# Computational notebook: a minibinder for a flavoprotein domain-containing protein

The target was a flavoprotein domain-containing protein from a Caldilineaceae bacterium.

Target sequence: MDDANAIFLFVTGAGSCVQVPELIRALLGHEYTVYSVLTPNVAQVTPPAPLMAIPGNHWIHAYRQEPLDRYPFGRLLVAPCTFNTFNKIALGLADNLVTAMIADGLGAGCPVMIAPSMNRGLWAHPQTKTSLARLESWGCHIVPPQVTEQQVTMAPIETIVNRVVARESTTGTKQRT

Starting minibinder design: MYTEEEKENAREYLYEELRERGFPPDGEYPSDEAKAAAEAYIAAFDKYMESETSEDEQALMDAWREVRKQ

The two are predicted to dock like this:
Amino acid sequence: MDDANAIFLFVTGAGSCVQVPELIRALLGHEYTVYSVLTPNVAQVTPPAPLMAIPGNHWIHAYRQEPLDRYPFGRLLVAPCTFNTFNKIALGLADNLVTAMIADGLGAGCPVMIAPSMNRGLWAHPQTKTSLARLESWGCHIVPPQVTEQQVTMAPIETIVNRVVARESTTGTKQRT
Amino acid sequence: MYTEEEKENAREYLYEELRERGFPPDGEYPSDEAKAAAEAYIAAFDKYMESETSEDEQALMDAWREVRKQ
Repeated sequence: MDDANAIFLFVTGAGSCVQVPELIRALLGHEYTVYSVLTPNVAQVTPPAPLMAIPGNHWIHAYRQEPLDRYPFGRLLVAPCTFNTFNKIALGLADNLVTAMIADGLGAGCPVMIAPSMNRGLWAHPQTKTSLARLESWGCHIVPPQVTEQQVTMAPIETIVNRVVARESTTGTKQRT
Repeated sequence: MYTEEEKENAREYLYEELRERGFPPDGEYPSDEAKAAAEAYIAAFDKYMESETSEDEQALMDAWREVRKQ
């Protein structure tokens, strides 16, 4: 088992969840081992079954499930990341499996990448700015959403994946005092 | 585009999901309303997995919401 090749994909309940199968296929196409974890709110937005259907994806439901007996390790990707989860991560909450695993991963120094997916009002919210600064100060990489006159949407899947691949070359180096 | 394997995987998860809610596709439903909602959800799912259109996706999400109300 190659822990360095593992990506933990944390899926939160945004309308852009319909893009998750494409994201999983792209990560598998880059030969990552993909472990996917859903927040409870995903089911409020879309049925989970089509999201988790891609062969090669490992749907994680609990800490006792393999490979979580050895977790934390690997790289963490939160996509789509709702306003709610974005702020929970920045506050250090661990109130569901997703937030608990991200907190564990951050504490262990796992690389964390976050692709926000929230509407214009929430993206502009003062708390989003505060959380963004906090997450960046911890070394998290925020993949900027697409901003147009009409809407704010999650970054394109290709952009997210390119950023995941690009950070692979820098995973052993941290610039801290 | 979902492959045939992906469609089968998704259907297995969907049936497991319905069973966990007490709506086994091959068993007893708690009400006529729950049965109707579950059958509509399965039908919308099958249609969406074949067509993958935005219209069928919305219908699937609507049918899922009706199941959740039961």

The binding labels below rest on interface scores from predicted structures; neither the structures nor the outcomes were measured.

## 1. p.Ala10Met with p.Arg68Val

The p.Ala10Met, p.Arg68Val variant looked, by prediction, like a far worse binder than the incumbent, here the starting design. Ala10, in the binder's first helix, had only grazed the target's Ala49, Pro50 and Ala53. Arg68, in the third helix, had hydrogen-bonded to the target's Gln44. With both substitutions in place, the model no longer placed either side chain reliably. Met10 was bulkier and Val68 could not replace arginine's polar contact, so either may have contributed; the pair does not separate them. The incumbent stayed unchanged.

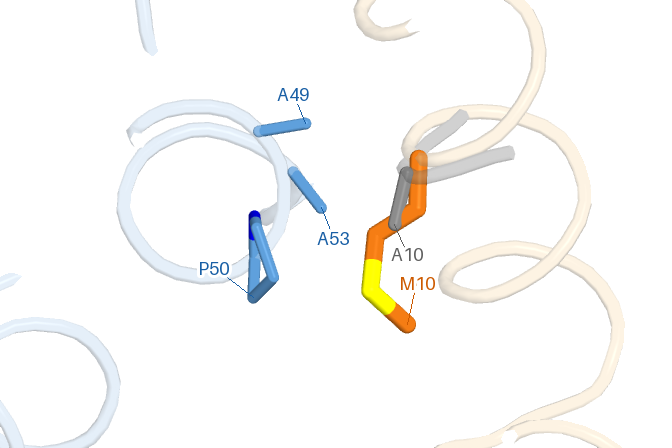
Close-up of p.Ala10Met, with the old side chain in gray, the new one in orange and the target's Ala49, Pro50 and Ala53 in blue. These views use one predicted model apiece and draw its polar contacts as dashes; only those that persist from model to model count as bonds in the text.

## 2. p.Glu6Arg

Variant: p.Glu6Arg; predicted classification: strongly affinity-reducing. Glu6, in the first helix, had formed a salt bridge with the target's Arg25 while resting against Ala53, Ile54 and Pro55. The arginine had no dependable modelled position. The likely reason is charge: the substitution put a positive side chain where a negative one had paired with the target's positive Arg25. The incumbent kept Glu6.

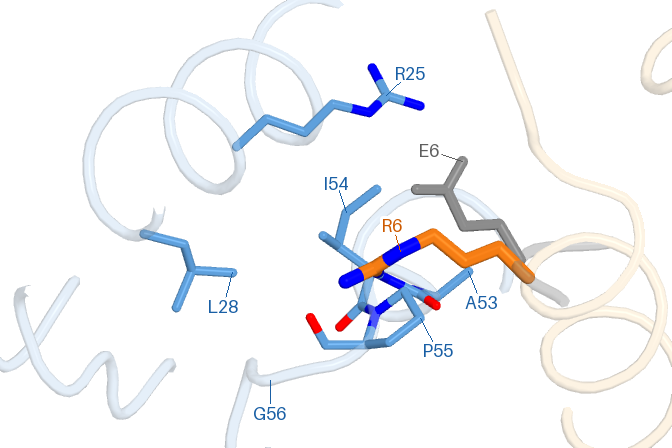
Close-up of p.Glu6Arg, laid onto the earlier design's pose, near the target's Arg25, Ala53, Ile54 and Pro55.

## 3. p.Met61Lys

Annotation for p.Met61Lys: probably a far better binder, by prediction. Met61, in the third helix, had made only marginal contact with the target's Val45, Thr46 and Pro47. Lys61 settled against Thr46. Elsewhere, the binder's Tyr2 and Ala10 gained contact with the target's Ala53, and Trp64 with Pro48. A long, charged side chain may have suited the polar Thr46 better than methionine did. This variant became the incumbent, carrying Lys61 forward.

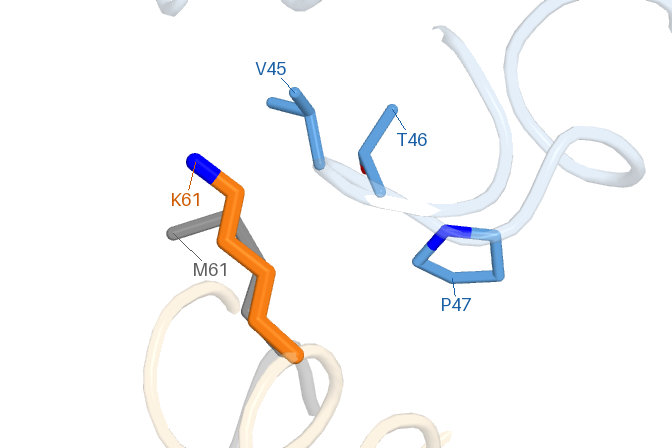
Close-up of p.Met61Lys beside the target's Val45, Thr46 and Pro47.

## 4. p.Tyr48Phe

The p.Tyr48Phe variant looked like a worse binder than the incumbent, according to the prediction. Tyr48, in the second helix, had lightly touched the target's Val18 and Pro50; Phe48 kept only the light touch on Pro50. The ring remained but the polar hydroxyl was gone, which may have mattered. Still, these contacts were so slight that they explain the result only weakly. Tyr48 was retained.

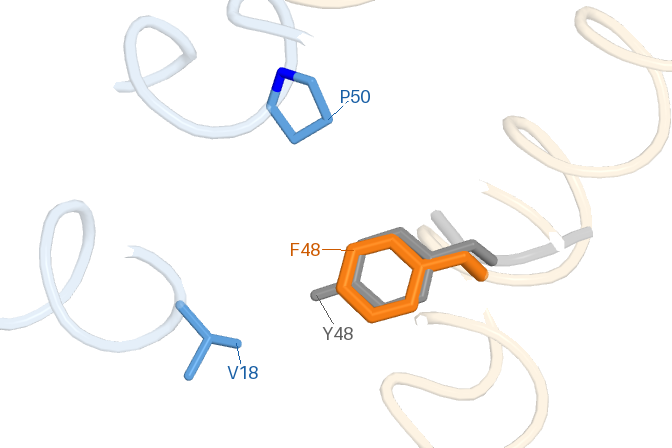
Close-up of p.Tyr48Phe beside the target's Val18 and Pro50.

## 5. p.Tyr2His with p.Tyr48Asp

Variant: p.Tyr2His, p.Tyr48Asp; predicted classification: strongly affinity-reducing. In the incumbent, Tyr2, in the loop before the first helix, lay against the target's Pro21 and Ala53 and hydrogen-bonded to the backbone of Pro50. Tyr48 added its light contacts with Val18 and Pro50. Neither replacement was placed with confidence. Losing two large aromatic side chains beside a largely nonpolar surface may have been costly, but the shares of His2 and Asp48 cannot be separated. Both tyrosines stayed.

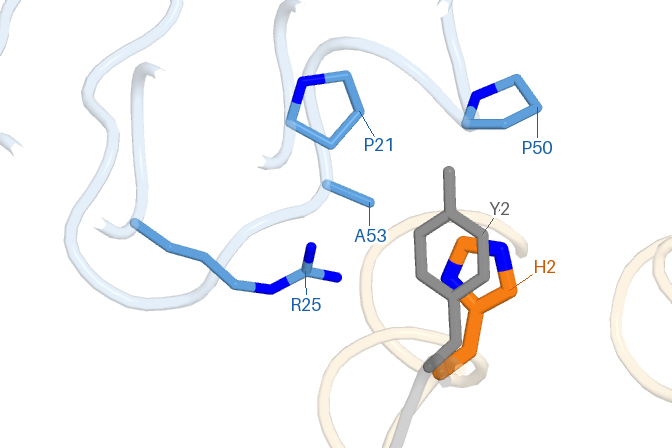
Close-up of p.Tyr2His beside the target's Pro21, Arg25, Pro50 and Ala53.

## 6. p.Glu5Arg with p.Asn9Asp

Annotation for p.Glu5Arg, p.Asn9Asp: probably a far worse binder, as modelled. Both positions lie in the first helix. Glu5 had rested against the target's Pro55, while Asn9 had packed against Ala53 and hydrogen-bonded to its backbone. The model gave no trustworthy placement for Arg5 or Asp9. Each substitution changed the local charge, a possible source of the trouble, though the pair assigns blame to neither. The incumbent was unchanged.

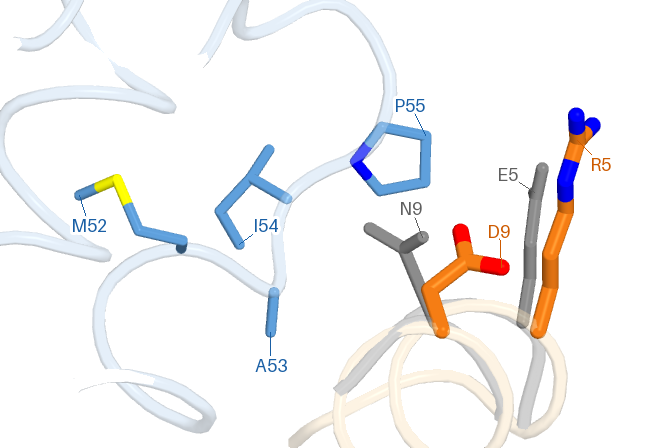
Close-up of p.Asn9Asp and p.Glu5Arg, laid onto the earlier design's pose, near the target's Met52, Ala53, Ile54 and Pro55.

## 7. p.Trp64His

The p.Trp64His variant looked like neither a better nor a worse binder than the incumbent, by prediction. Trp64, in the third helix, had hydrogen-bonded to the backbone of the target's Ala43 and covered Thr46, Pro47 and Pro48. His64 packed on Ala43 and Pro47 instead. The binder's Arg68 gained contact with Ala43, while Tyr2 and Ala10 lost theirs with Ala53. Histidine is smaller but still aromatic, which may be why it remained adequate against Pro47. With no predicted gain, Trp64 was kept.

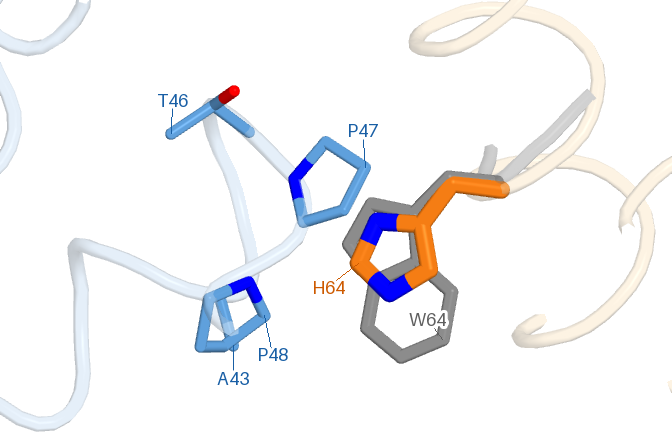
Close-up of p.Trp64His beside the target's Ala43, Thr46, Pro47 and Pro48.

## 8. p.Glu6Tyr with p.Asn9Ser

Variant: p.Glu6Tyr, p.Asn9Ser; predicted classification: strongly affinity-reducing. The incumbent's Glu6 paired with the target's Arg25, and its Asn9 hydrogen-bonded to the backbone of Ala53. Neither new side chain had a settled modelled position. Tyr6 carried no negative charge to balance Arg25, a plausible cause of the loss, but Ser9 changed at the same time and its part is unknown. Glu6 and Asn9 remained.

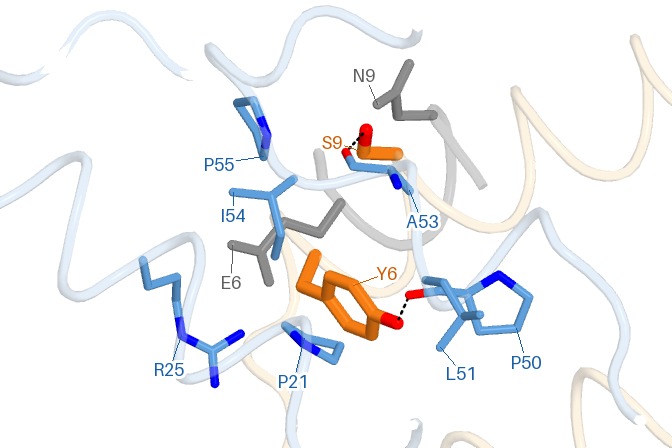
Close-up of p.Glu6Tyr and p.Asn9Ser near the target's Arg25, Ala53, Ile54 and Pro55.

## 9. p.Glu5Leu

Annotation for p.Glu5Leu: probably a neutral change, by prediction. At this first-helix position, Glu5 had packed against the target's Pro55, and Leu5 did the same. Proline offers a nonpolar surface and no charge for glutamate to pair with, so the acid may not have been essential here. The incumbent kept Glu5.

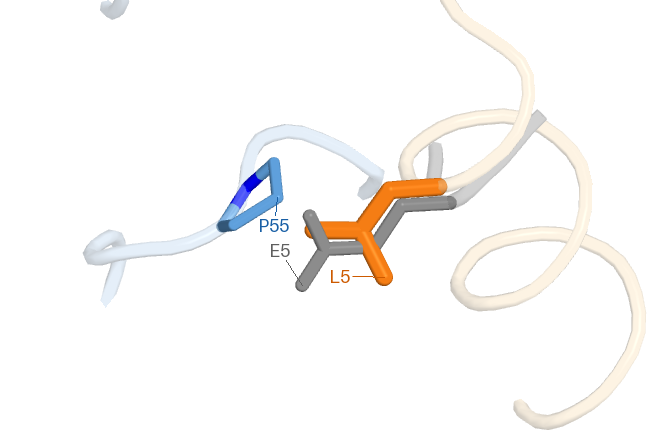
Close-up of p.Glu5Leu beside the target's Pro55.

## 10. p.Lys61Arg

The p.Lys61Arg variant looked, in the prediction, like neither a better nor a worse binder than the incumbent. Lys61 had packed against the target's Thr46; Arg61 instead hydrogen-bonded to the backbone of the target's Gly15. Both side chains are long and positively charged, which may explain why the exchange was tolerated despite the different contacts. Lys61 stayed.

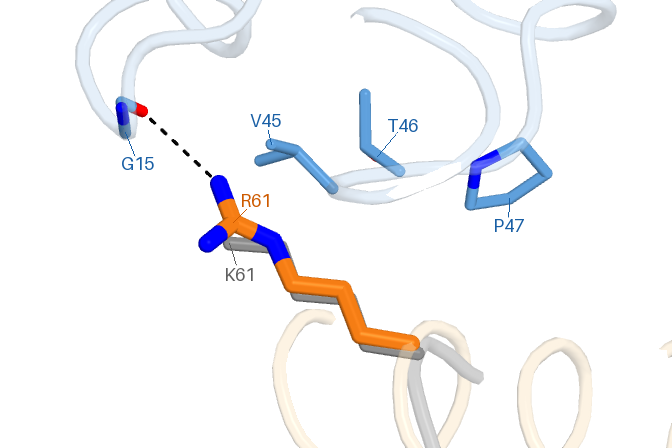
Close-up of p.Lys61Arg beside the target's Gly15, Val45, Thr46 and Pro47.

## 11. p.Leu14Ile

Variant: p.Leu14Ile; predicted classification: strongly affinity-reducing. Leu14, in the first helix, had just grazed the target's Ala49, and Ile14 packed against it more firmly. Around it, Tyr2 shifted contact from Ala53 to Pro50, Tyr13 gained Ala53, Ala10 lost Ala53 and Trp64 lost Thr46. The two side chains are similar in size and polarity, and this mixture of gains and losses does not explain so large a drop. Leu14 was retained.

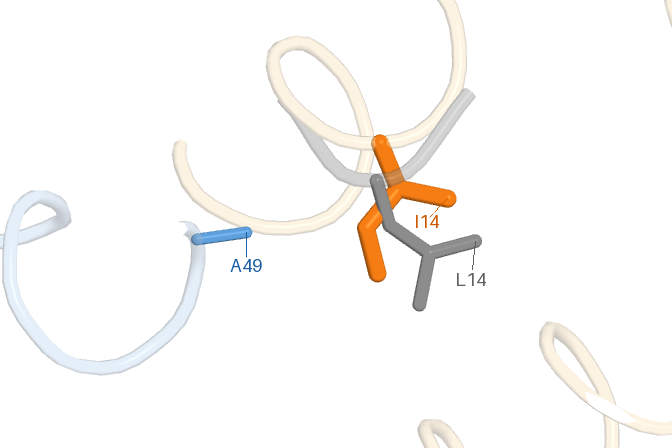
Close-up of p.Leu14Ile beside the target's Ala49.

## 12. p.Lys61Pro

Annotation for p.Lys61Pro: probably a far worse binder, as computed. Lys61's packing on the target's Thr46 gave way to faint contacts between Pro61 and Val18, Thr46 and Pro47. Tyr2 lost Pro21, Ala53 and its hydrogen bond to the backbone of Pro50, gaining only Pro55. Tyr13 picked up Ala53, and Glu17 hydrogen-bonded to the backbone of Ala49. Proline is short, uncharged and poorly suited to the middle of a helix, a likely reason for the loss. Lys61 remained.

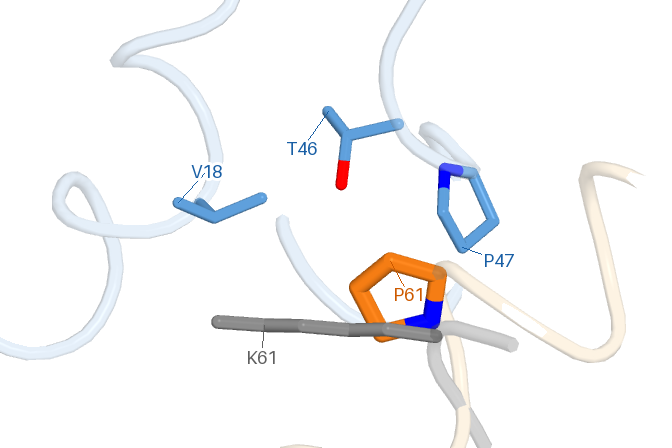
Close-up of p.Lys61Pro, with the old binder laid onto the new pose, beside the target's Val18, Thr46 and Pro47.

## 13. p.Glu6Ser with p.Met49Gly

The p.Glu6Ser, p.Met49Gly variant looked like a far worse binder than the incumbent, by prediction. Glu6 had supplied the salt bridge to the target's Arg25; Met49, in the second helix, had packed against Pro50. The model could not place either replacement reliably. Serine lacked the negative charge and glycine had no side chain to cover Pro50, so both may have hurt, in unknown proportion. Neither was carried forward.

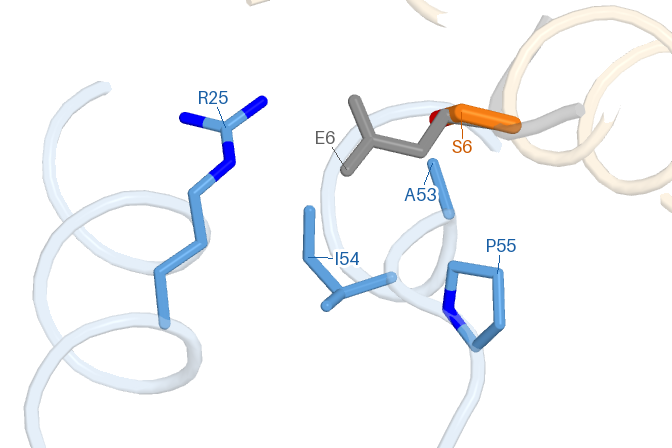
Close-up of p.Glu6Ser, laid onto the earlier design's pose, near the target's Arg25, Ala53, Ile54 and Pro55.

## 14. p.Glu57Tyr

Variant: p.Glu57Tyr; predicted classification: affinity-enhancing. Glu57, in the third helix, had packed against the target's Val18. Tyr57 kept that contact and added a hydrogen bond to Thr46. An aromatic ring with a polar hydroxyl may have suited this mixed nonpolar and polar patch better than a charged acid. The variant became the incumbent, now carrying Tyr57 and Lys61.

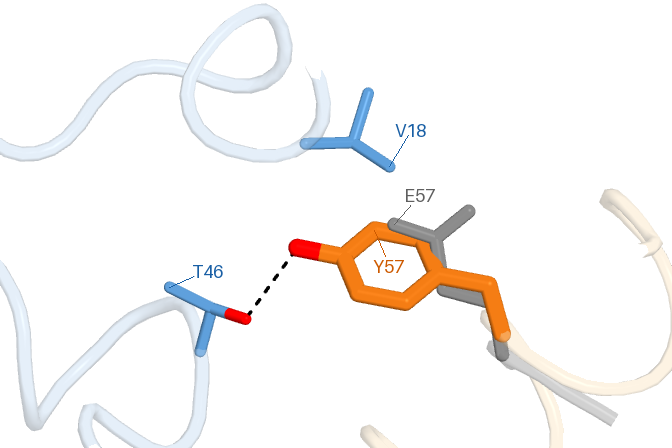
Close-up of p.Glu57Tyr beside the target's Val18 and Thr46.

## 15. p.Met49Tyr

Annotation for p.Met49Tyr: probably a worse binder, by prediction. Met49 had packed on the target's Pro50, and Tyr49 still did. Tyr13 gained Ala53, but Tyr2 lost its contacts with Pro21 and Ala53 and its hydrogen bond to the backbone of Pro50. The bulkier tyrosine may have fitted less comfortably, at the expense of Tyr2's contacts. Met49 stayed.

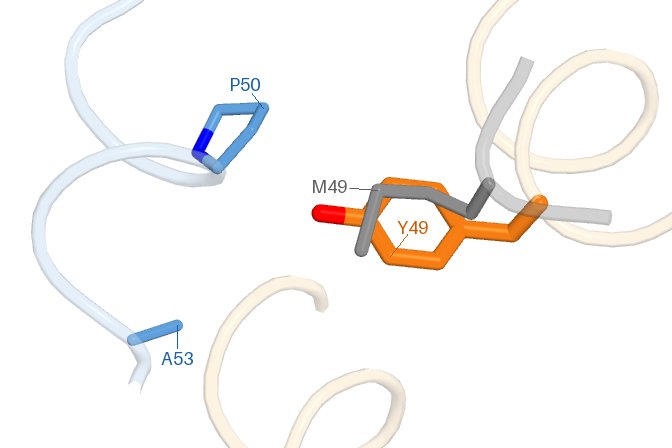
Close-up of p.Met49Tyr beside the target's Pro50 and Ala53.

## 16. p.Asn9Lys with p.Phe23Leu

The p.Asn9Lys, p.Phe23Leu variant looked like a better binder than the incumbent, by prediction. Asn9 had packed on the target's Ala53 and hydrogen-bonded to its backbone. Lys9 gave up that bond but packed across Ala53, Ile54 and Pro55, perhaps because it is longer. Residue 23, in a loop, had no steady target contact before or after. Elsewhere, Tyr13 and Glu17 gained Pro48 and Leu14 gained Ala49, while Tyr2 lost its hydrogen bond to Pro50's backbone, Tyr13 lost Trp59 and Tyr41 lost Pro47. The pair does not show which substitution drove the gain. Both were carried forward.

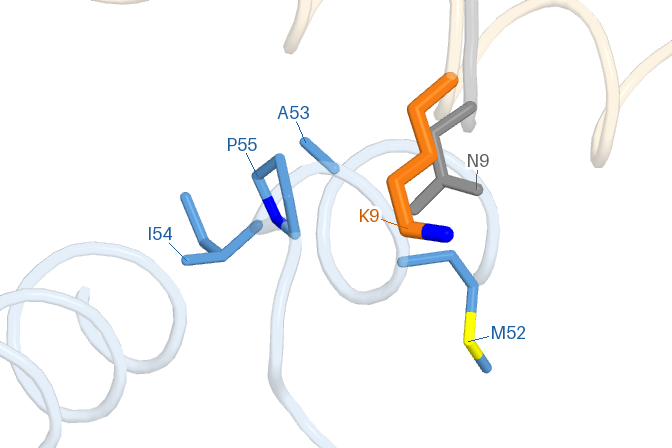
Close-up of p.Asn9Lys beside the target's Met52, Ala53, Ile54 and Pro55.

## The final design

The last variant was the overall best, combining p.Asn9Lys, p.Phe23Leu, p.Glu57Tyr and p.Met61Lys. It was predicted to bind far better than the starting design.

Final design sequence: MYTEEEKEKAREYLYEELRERGLPPDGEYPSDEAKAAAEAYIAAFDKYMESETSEDYQALKDAWREVRKQ

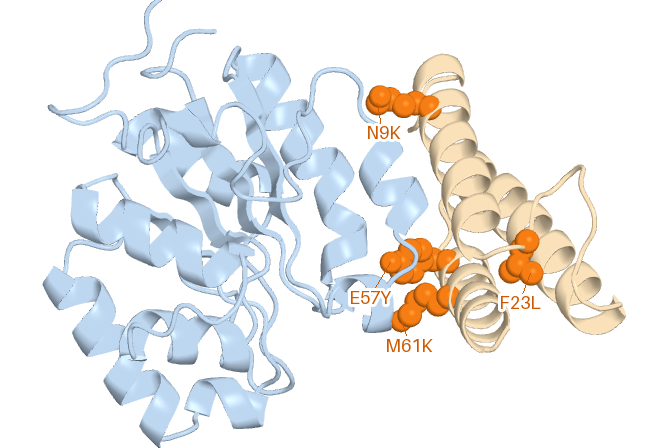
The whole final complex, with the target in pale blue, the binder in pale orange and the side chains that differ from the start as orange spheres.

## What this target wants from a binder

The predictions favored an acid at binder position 6, facing the target's Arg25. Arginine there did far worse alone; tyrosine and serine failed only in company with other substitutions. At position 61 they favored a long, positive side chain: lysine and arginine ranked alike, methionine lower and proline far lower.

Against the target's prolines and alanines, the predictions favored Tyr48 over phenylalanine, Met49 over tyrosine and Leu14 over isoleucine, the last without a clear reason. Tyr57 was favored over glutamate, combining contact with Val18 and a hydrogen bond to Thr46. Positions 5 and 64 were more forgiving: leucine matched Glu5, and histidine matched Trp64.

Lys9 was favored alongside Leu23, with their separate effects unresolved. Changes at positions 2, 10 and 68 were seen only in losing pairs, so keeping Tyr2, Ala10 and Arg68 was the cautious choice. Above all, the predictions advised against losing the negative charge facing Arg25 or putting proline within the third helix at position 61.